The target, a HEPN domain-containing protein from Cupriavidus: MSVGALEILRCATVIAEAAHGEANFRSAISRSYYAAYHAAHAWHRALPVPGRANGRGDRHETLVSQLYHPGIRCGHPLYGRSIALARMLNRGRVLRLQADYRIGGEIDRAQMRRALANNARIVIRCQEQLDDMGDAMPDALAT

The starting binder, an antibody Fv: VH: QITLKESGPTLVKPTQTLTLTCTFSGFSLSTEDVIISWIRQPPGKALEWLASIDEDDDKFYNPSLKSRLTVTKDTSKNQVVLTMTNMDPVDTATYYCARMVSIEQAYWGQGTLVTVSS VL: DIQMTQSPSSLSTSVGDRVTITCRASQDVSFLLAWYQQKPGKAPKLLIYDASYLSSGVASRFSGSGSGTDFTFTISSLQPEDVATYFCQQYDNDILTFGQGTKLEIK

The site was mostly helical and rich in arginine. Target Arg81, Arg87, Arg121 and Arg125 faced acidic residues in CDR-H1 and CDR-H2, Arg91 and Arg93 faced CDR-L3, and the light chain also covered Asn54, Tyr68 and His69. Binder residues are labelled heavy or light and numbered sequentially along each chain; unlabelled residues belong to the target. All structures and changes in binding were predicted by a model, not measured in the lab. Each variant was made from the parent sequence, meaning the best design up to that point.

The first variant combined heavy Asp54→Tyr in CDR-H2 with light Ser52→Tyr in CDR-L2. The aspartate had grazed Arg87, and the serine had made no lasting contact. Given these mutations, the model expected greatly diminished binding, and they were dropped. It could not place the antibody with confidence, so no contacts explained the loss.

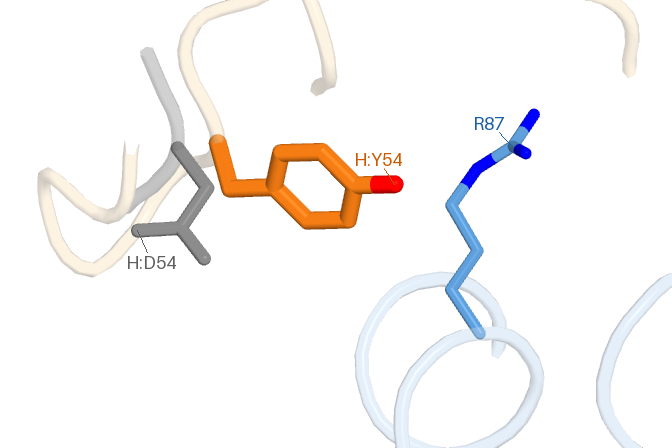
Heavy Asp54→Tyr beside target Arg87, with the old side chain gray, the new one orange and the target residue blue. In every panel, a dashed line is a polar contact in that particular model; a bond that most other predictions lack is treated as absent in the text.

Heavy Phe60→Tyr and light Asp94→Gln altered two residues that lay against Arg91, the aspartate also forming a salt bridge. With these in place, the target was predicted to be engaged worse than by the parent sequence, which was kept. The tyrosine only brushed Arg91, and the glutamine rested on Arg87 instead. Losing both packing and charge pairing at Arg91 was the likely cost.

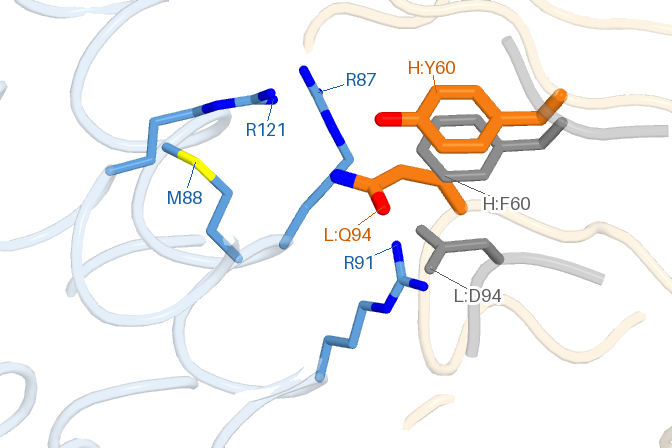
Light Asp94→Gln and heavy Phe60→Tyr near target Arg87, Met88, Arg91 and Arg121.

Next came heavy Glu32→Asp, heavy Asp33→Gly and heavy Ile35→Val in CDR-H1, with heavy Val101→Gly in CDR-H3. The glutamate had lacked a steady partner, the aspartate had bridged Arg81 and Arg125, the isoleucine had touched Arg87, and the valine Tyr79. What these mutations did to predicted binding was strengthen it, and the variant became the parent sequence. Heavy Asp32 took over the Arg81 salt bridge, heavy Val35 still met Arg87, and heavy Asp54 gained a bridge to Arg87. Smaller side chains may have let the loops settle against the helix, though no single mutation could be credited.

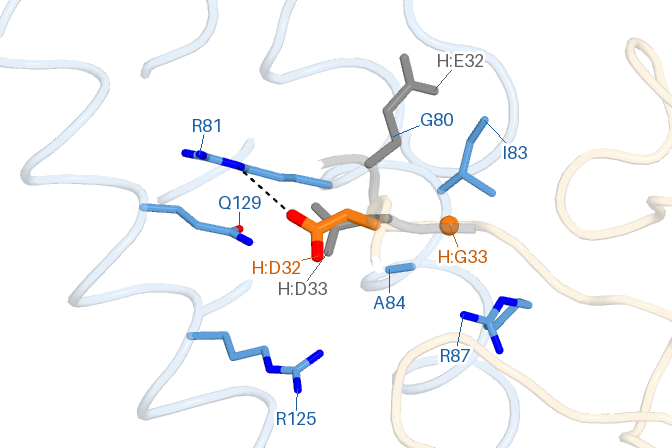
Heavy Asp33→Gly and heavy Glu32→Asp near target Gly80, Arg81, Ala84 and Arg125.

Light Phe31→Leu replaced a CDR-L1 ring lying on Asn54, Glu61 and Ser65, and light Tyr91→His replaced one that skimmed Asn90. Given this pair, the model expected diminished binding, and neither was kept. The leucine touched Asn54 and Arg56, while the histidine scarcely reached Tyr68. Leucine probably covered the Glu61 and Ser65 surface less well than a flat ring.

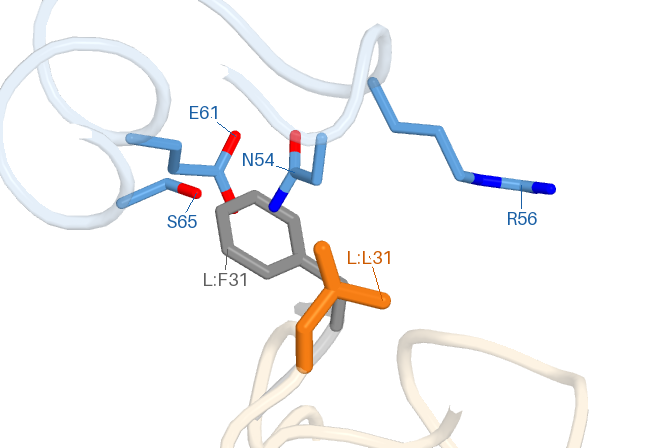
Light Phe31→Leu among target Asn54, Arg56, Glu61 and Ser65.

Heavy Asp32→Leu and heavy Glu104→Arg changed the salt bridge partners of Arg81 and Arg52, alongside light Leu32→Ile and light Tyr91→Arg, where the old residues had met Tyr68 and grazed Asn90, respectively. With all four in place, the modelled target was engaged about as well as by the parent sequence, which stayed. Both bridges vanished and heavy Arg104 sat near the like-charged Arg52, but light Arg91 hydrogen-bonded to Tyr68 and heavy Asp58 paired with target Arg91. Gains and losses may have cancelled.

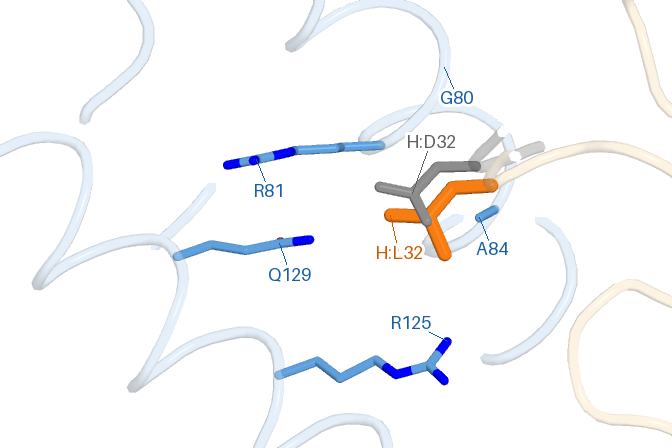
Heavy Asp32→Leu near target Gly80, Arg81, Ala84 and Arg125.

Heavy Gly33→Trp and heavy Glu55→Trp replaced a glycine lightly touching the helix from Gly80 to Arg87 and an acid paired with Arg87. Their predicted effect was to weaken binding greatly, and both were discarded. Heavy Trp33 lay across Gly80, Arg81, Ala84 and Arg125, and heavy Trp55 on Ala84 and Met88, while heavy Asp32 lost its hold on Arg81. The added packing apparently could not repay two lost salt bridges.

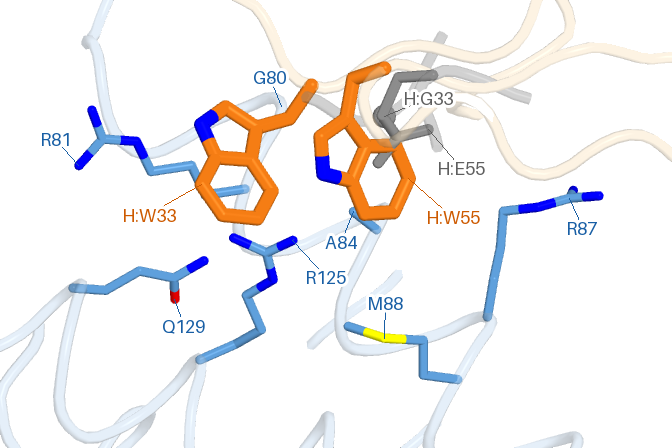
Heavy Gly33→Trp and heavy Glu55→Trp near target Arg81, Ala84, Arg87 and Met88.

Heavy Gln105→Glu changed a CDR-H3 residue with no steady contact, and light Asp92→Thr changed one that paired with Arg93 and bonded to Asn90 through its backbone. Given these mutations, the model expected improved binding, and both entered the parent sequence. The threonine kept only the backbone hydrogen bond, and the glutamate found no partner, so the contacts did not explain the gain.

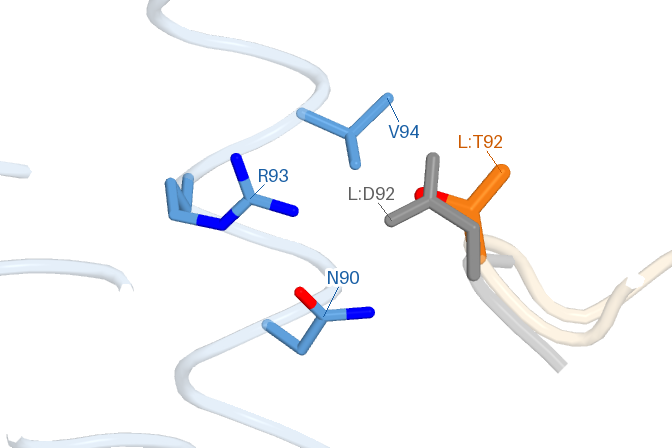
Light Asp92→Thr beside target Asn90, Arg93 and Val94.

Another variant carried heavy Asp32→Leu and heavy Gly33→Ile, at residues facing Gly80 and its helix, plus heavy Ile103→Trp, at a contact with Tyr68 and His69, and light Tyr53→Asp, at one with Asn54. With these in place, predicted engagement was far worse, and the parent sequence stood. Heavy Ile33 occupied Gly80 and Arg81, heavy Leu32 lost contact, heavy Trp103 kept only Tyr68, and heavy Asp54 released Arg87. Crowding at the helix may have helped outweigh a new bridge from light Asp53 to Arg52.

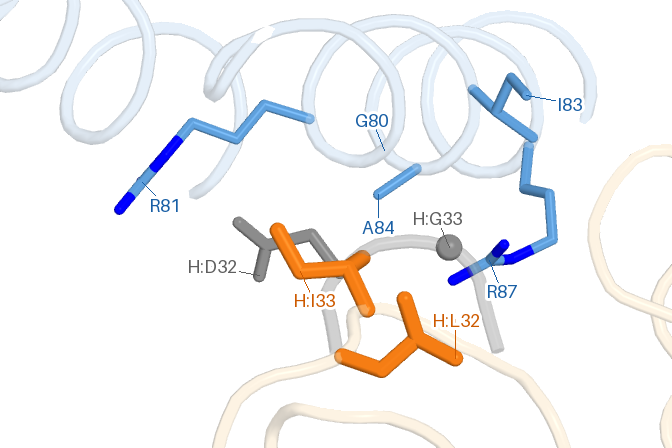
Heavy Gly33→Ile and heavy Asp32→Leu near target Gly80, Arg81, Ile83 and Ala84.

Heavy Asp54→Ser, at a bridge to Arg87, was paired with heavy Ser102→Ile, at a faint contact with Ile83. What they did to computed binding was weaken it sharply, so neither stayed. The new serine had no steady partner, and the isoleucine met Tyr68 as heavy Ile103 left His69. Lost charge pairing, a disturbed CDR-H3, or both could have been responsible.

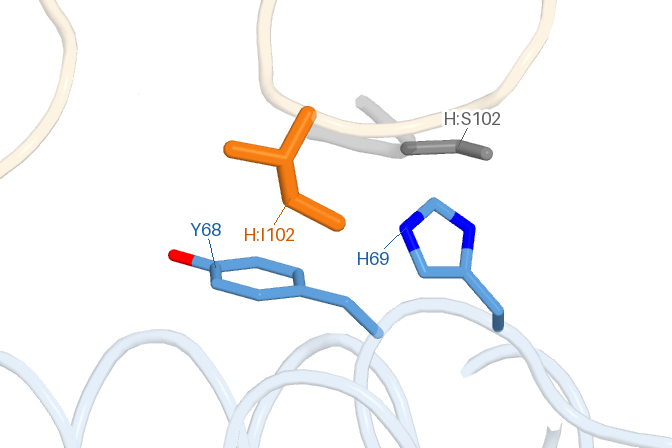
Heavy Ser102→Ile near target Tyr68 and His69, with the old binder laid onto the new pose.

Heavy Ser102→Ile was also tried with heavy Asp56→Trp, light Phe31→His and light Asp94→Glu. The heavy aspartate had bridged Arg121 and Arg125, the light one Arg91, and the phenylalanine had covered Asn54, Glu61 and Ser65. Given these four, the model expected much diminished binding, and none was retained. The glutamate preserved its bridge, but the tryptophan merely lay against both arginines, the histidine touched Asn54 and Arg56, and CDR-H3 lost contacts with Tyr68 and His69. Several losses probably added up.

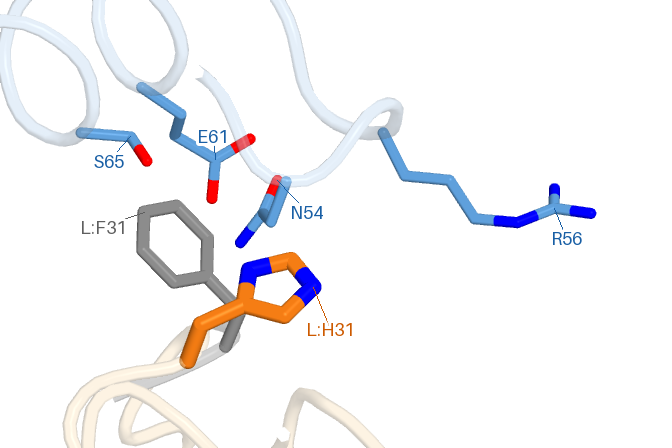
Light Phe31→His among target Asn54, Arg56, Glu61 and Ser65.

Heavy Val35→Glu and heavy Gly101→Leu replaced a valine resting on Arg87 and a glycine just reaching Tyr68 and Ile83. With both in place, the target was predicted to be engaged far worse, and the parent sequence remained. The glutamate only grazed Arg87, forming no bridge, and the leucine brushed Ile83 and Arg87. These positions may have had little room for charge or bulk.

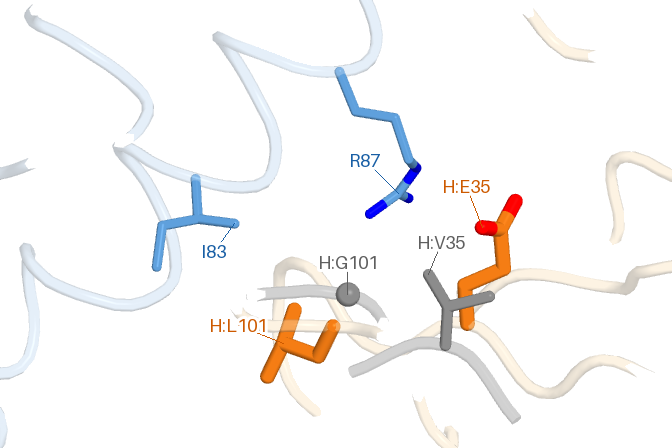
Heavy Gly101→Leu and heavy Val35→Glu beside target Ile83 and Arg87.

Heavy Gly33→Asn and heavy Ile103→Leu revisited the contacts with the Gly80 helix and with Tyr68 and His69. They came with light Leu32→His, at a residue skimming Asn90 and Arg93, and light Asp50→Asn, at one bonded to His69. Their modelled effect was to weaken binding greatly, and all were dropped. Heavy Asn33 and light His32 gained hydrogen bonds to Arg87 and Asn90, respectively, and light Asn50 held His69. However, heavy Leu103 disengaged and heavy Glu104 left His69, suggesting that the new bonds could not offset a loosened CDR-H3.

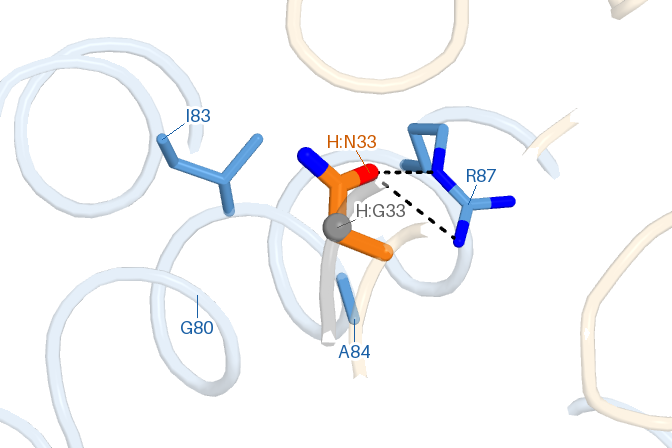
Heavy Gly33→Asn near target Gly80, Ile83, Ala84 and Arg87.

Heavy Asp54→Leu and light Ser30→Leu replaced a salt bridge partner of Arg87 and a hydrogen bond partner of Glu61. Given the two leucines, the model expected severely diminished binding, and the parent sequence was kept. Heavy Leu54 hardly met Arg87, while light Leu30 lay on Glu61 and Arg93, and light Asp28 came near the like-charged Glu61. Nonpolar side chains were probably poor partners for these charged groups.

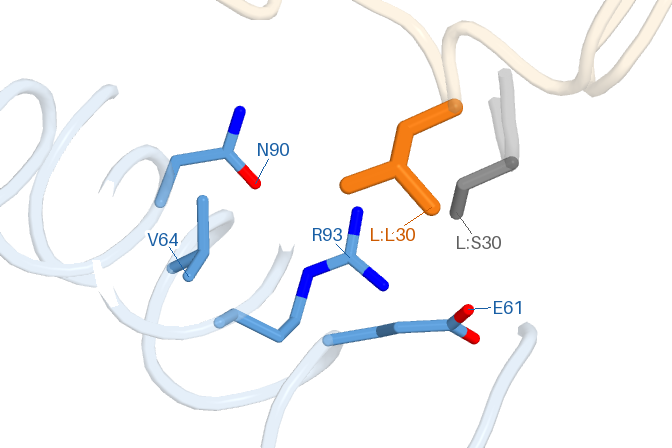
Light Ser30→Leu near target Glu61, Val64, Asn90 and Arg93.

Heavy Val35→Tyr, at the Arg87 contact, accompanied heavy Glu104→Leu, at a residue bridging Arg52 and bonding to His69. What this pair did to predicted binding was weaken it greatly, and it was set aside. The tyrosine still met Arg87, but the leucine only brushed His69, and heavy Ile103 lost Tyr68 and His69. Since an earlier variant had tolerated arginine at heavy 104, tyrosine's bulk or the lost CDR-H3 packing may have mattered more than the missing acid.

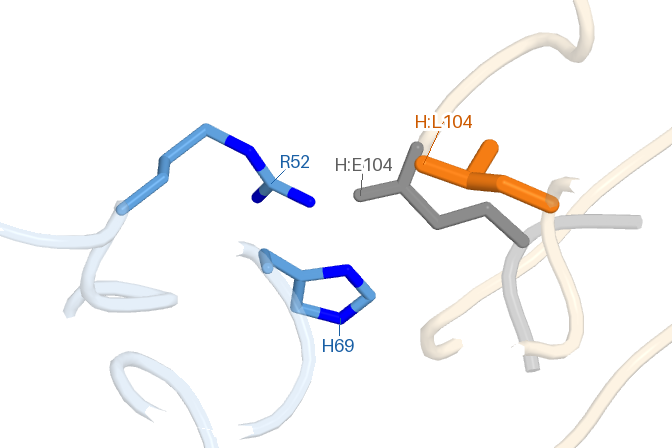
Heavy Glu104→Leu beside target Arg52 and His69.

Heavy Gly101→Asp added a charge near Tyr68 and Ile83, and heavy Glu104→Asp shortened the acid serving Arg52 and His69. With these in place, modelled engagement was worse than for the parent sequence, which stayed. Heavy Asp101 grazed Ile83, and heavy Asp104 only grazed Tyr79. The shorter acid may have lacked the reach, or losing the glycine may have reshaped the loop.

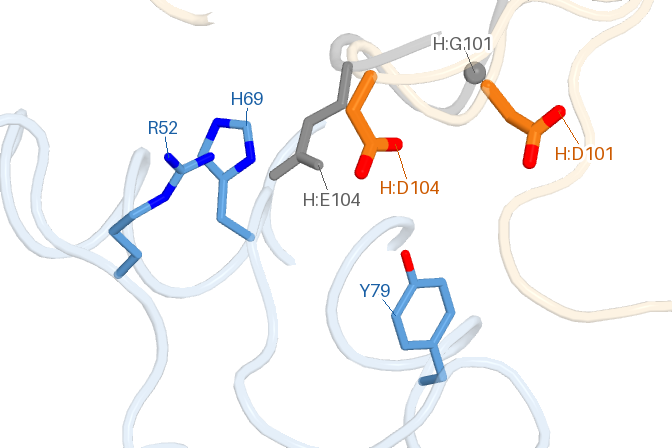
Heavy Glu104→Asp and heavy Gly101→Asp near target Arg52, His69 and Tyr79.

Heavy Ile103→Pro changed the residue lying on Tyr68 and His69, and light Thr92→Asn changed one whose backbone bonded to Asn90. What they did to predicted binding was strengthen it, and both were kept. The proline preserved both contacts, while the asparagine added side-chain hydrogen bonds to Asn90 and Arg93. A stiffer CDR-H3, the extra bonds, or both may have helped.

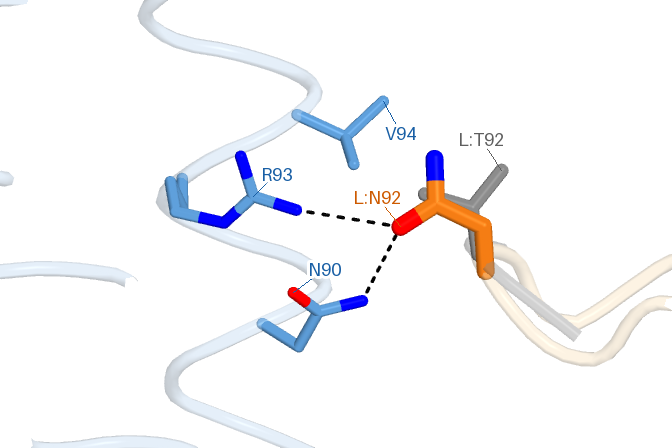
Light Thr92→Asn beside target Asn90, Arg93 and Val94.

That variant was the best overall, with a confidently modelled interface and far better predicted binding than the start: VH: QITLKESGPTLVKPTQTLTLTCTFSGFSLSTDGVVISWIRQPPGKALEWLASIDEDDDKFYNPSLKSRLTVTKDTSKNQVVLTMTNMDPVDTATYYCARMGSPEEAYWGQGTLVTVSS VL: DIQMTQSPSSLSTSVGDRVTITCRASQDVSFLLAWYQQKPGKAPKLLIYDASYLSSGVASRFSGSGSGTDFTFTISSLQPEDVATYFCQQYNNDILTFGQGTKLEIK

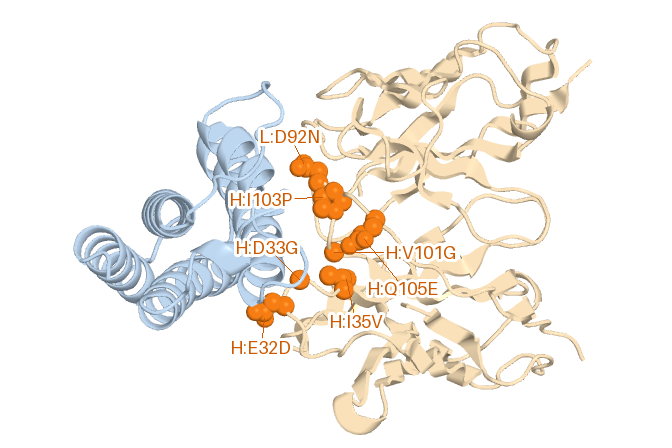
The final complex, with the target pale blue, the binder pale orange and side chains that differ from the start as orange spheres.

The predictions favored acids facing the target's arginines: heavy Asp32 for Arg81, heavy Asp54 for Arg87, heavy Asp56 for Arg121 and Arg125, heavy Asp58 for Arg121, heavy Glu104 for Arg52 and light Asp94 for Arg91. They favored small residues near the helix, with glycine at heavy 33 and 101 and valine at heavy 35. Packing came from heavy Pro103 on Tyr68 and His69, heavy Phe60 on Arg91 and light Phe31 on Asn54, Glu61 and Ser65. Hydrogen bonds came from light Ser30 to Glu61, light Asp50 to His69 and light Asn92 to Asn90 and Arg93.

The predictions disfavored variants that enlarged heavy 33, 35, 101 or 102, removed the acid at heavy 54, or replaced light Phe31. Because mutations always came in groups, these preferences remained inferences, but together they pointed to compact loops with well-placed acids and away from added hydrophobic bulk.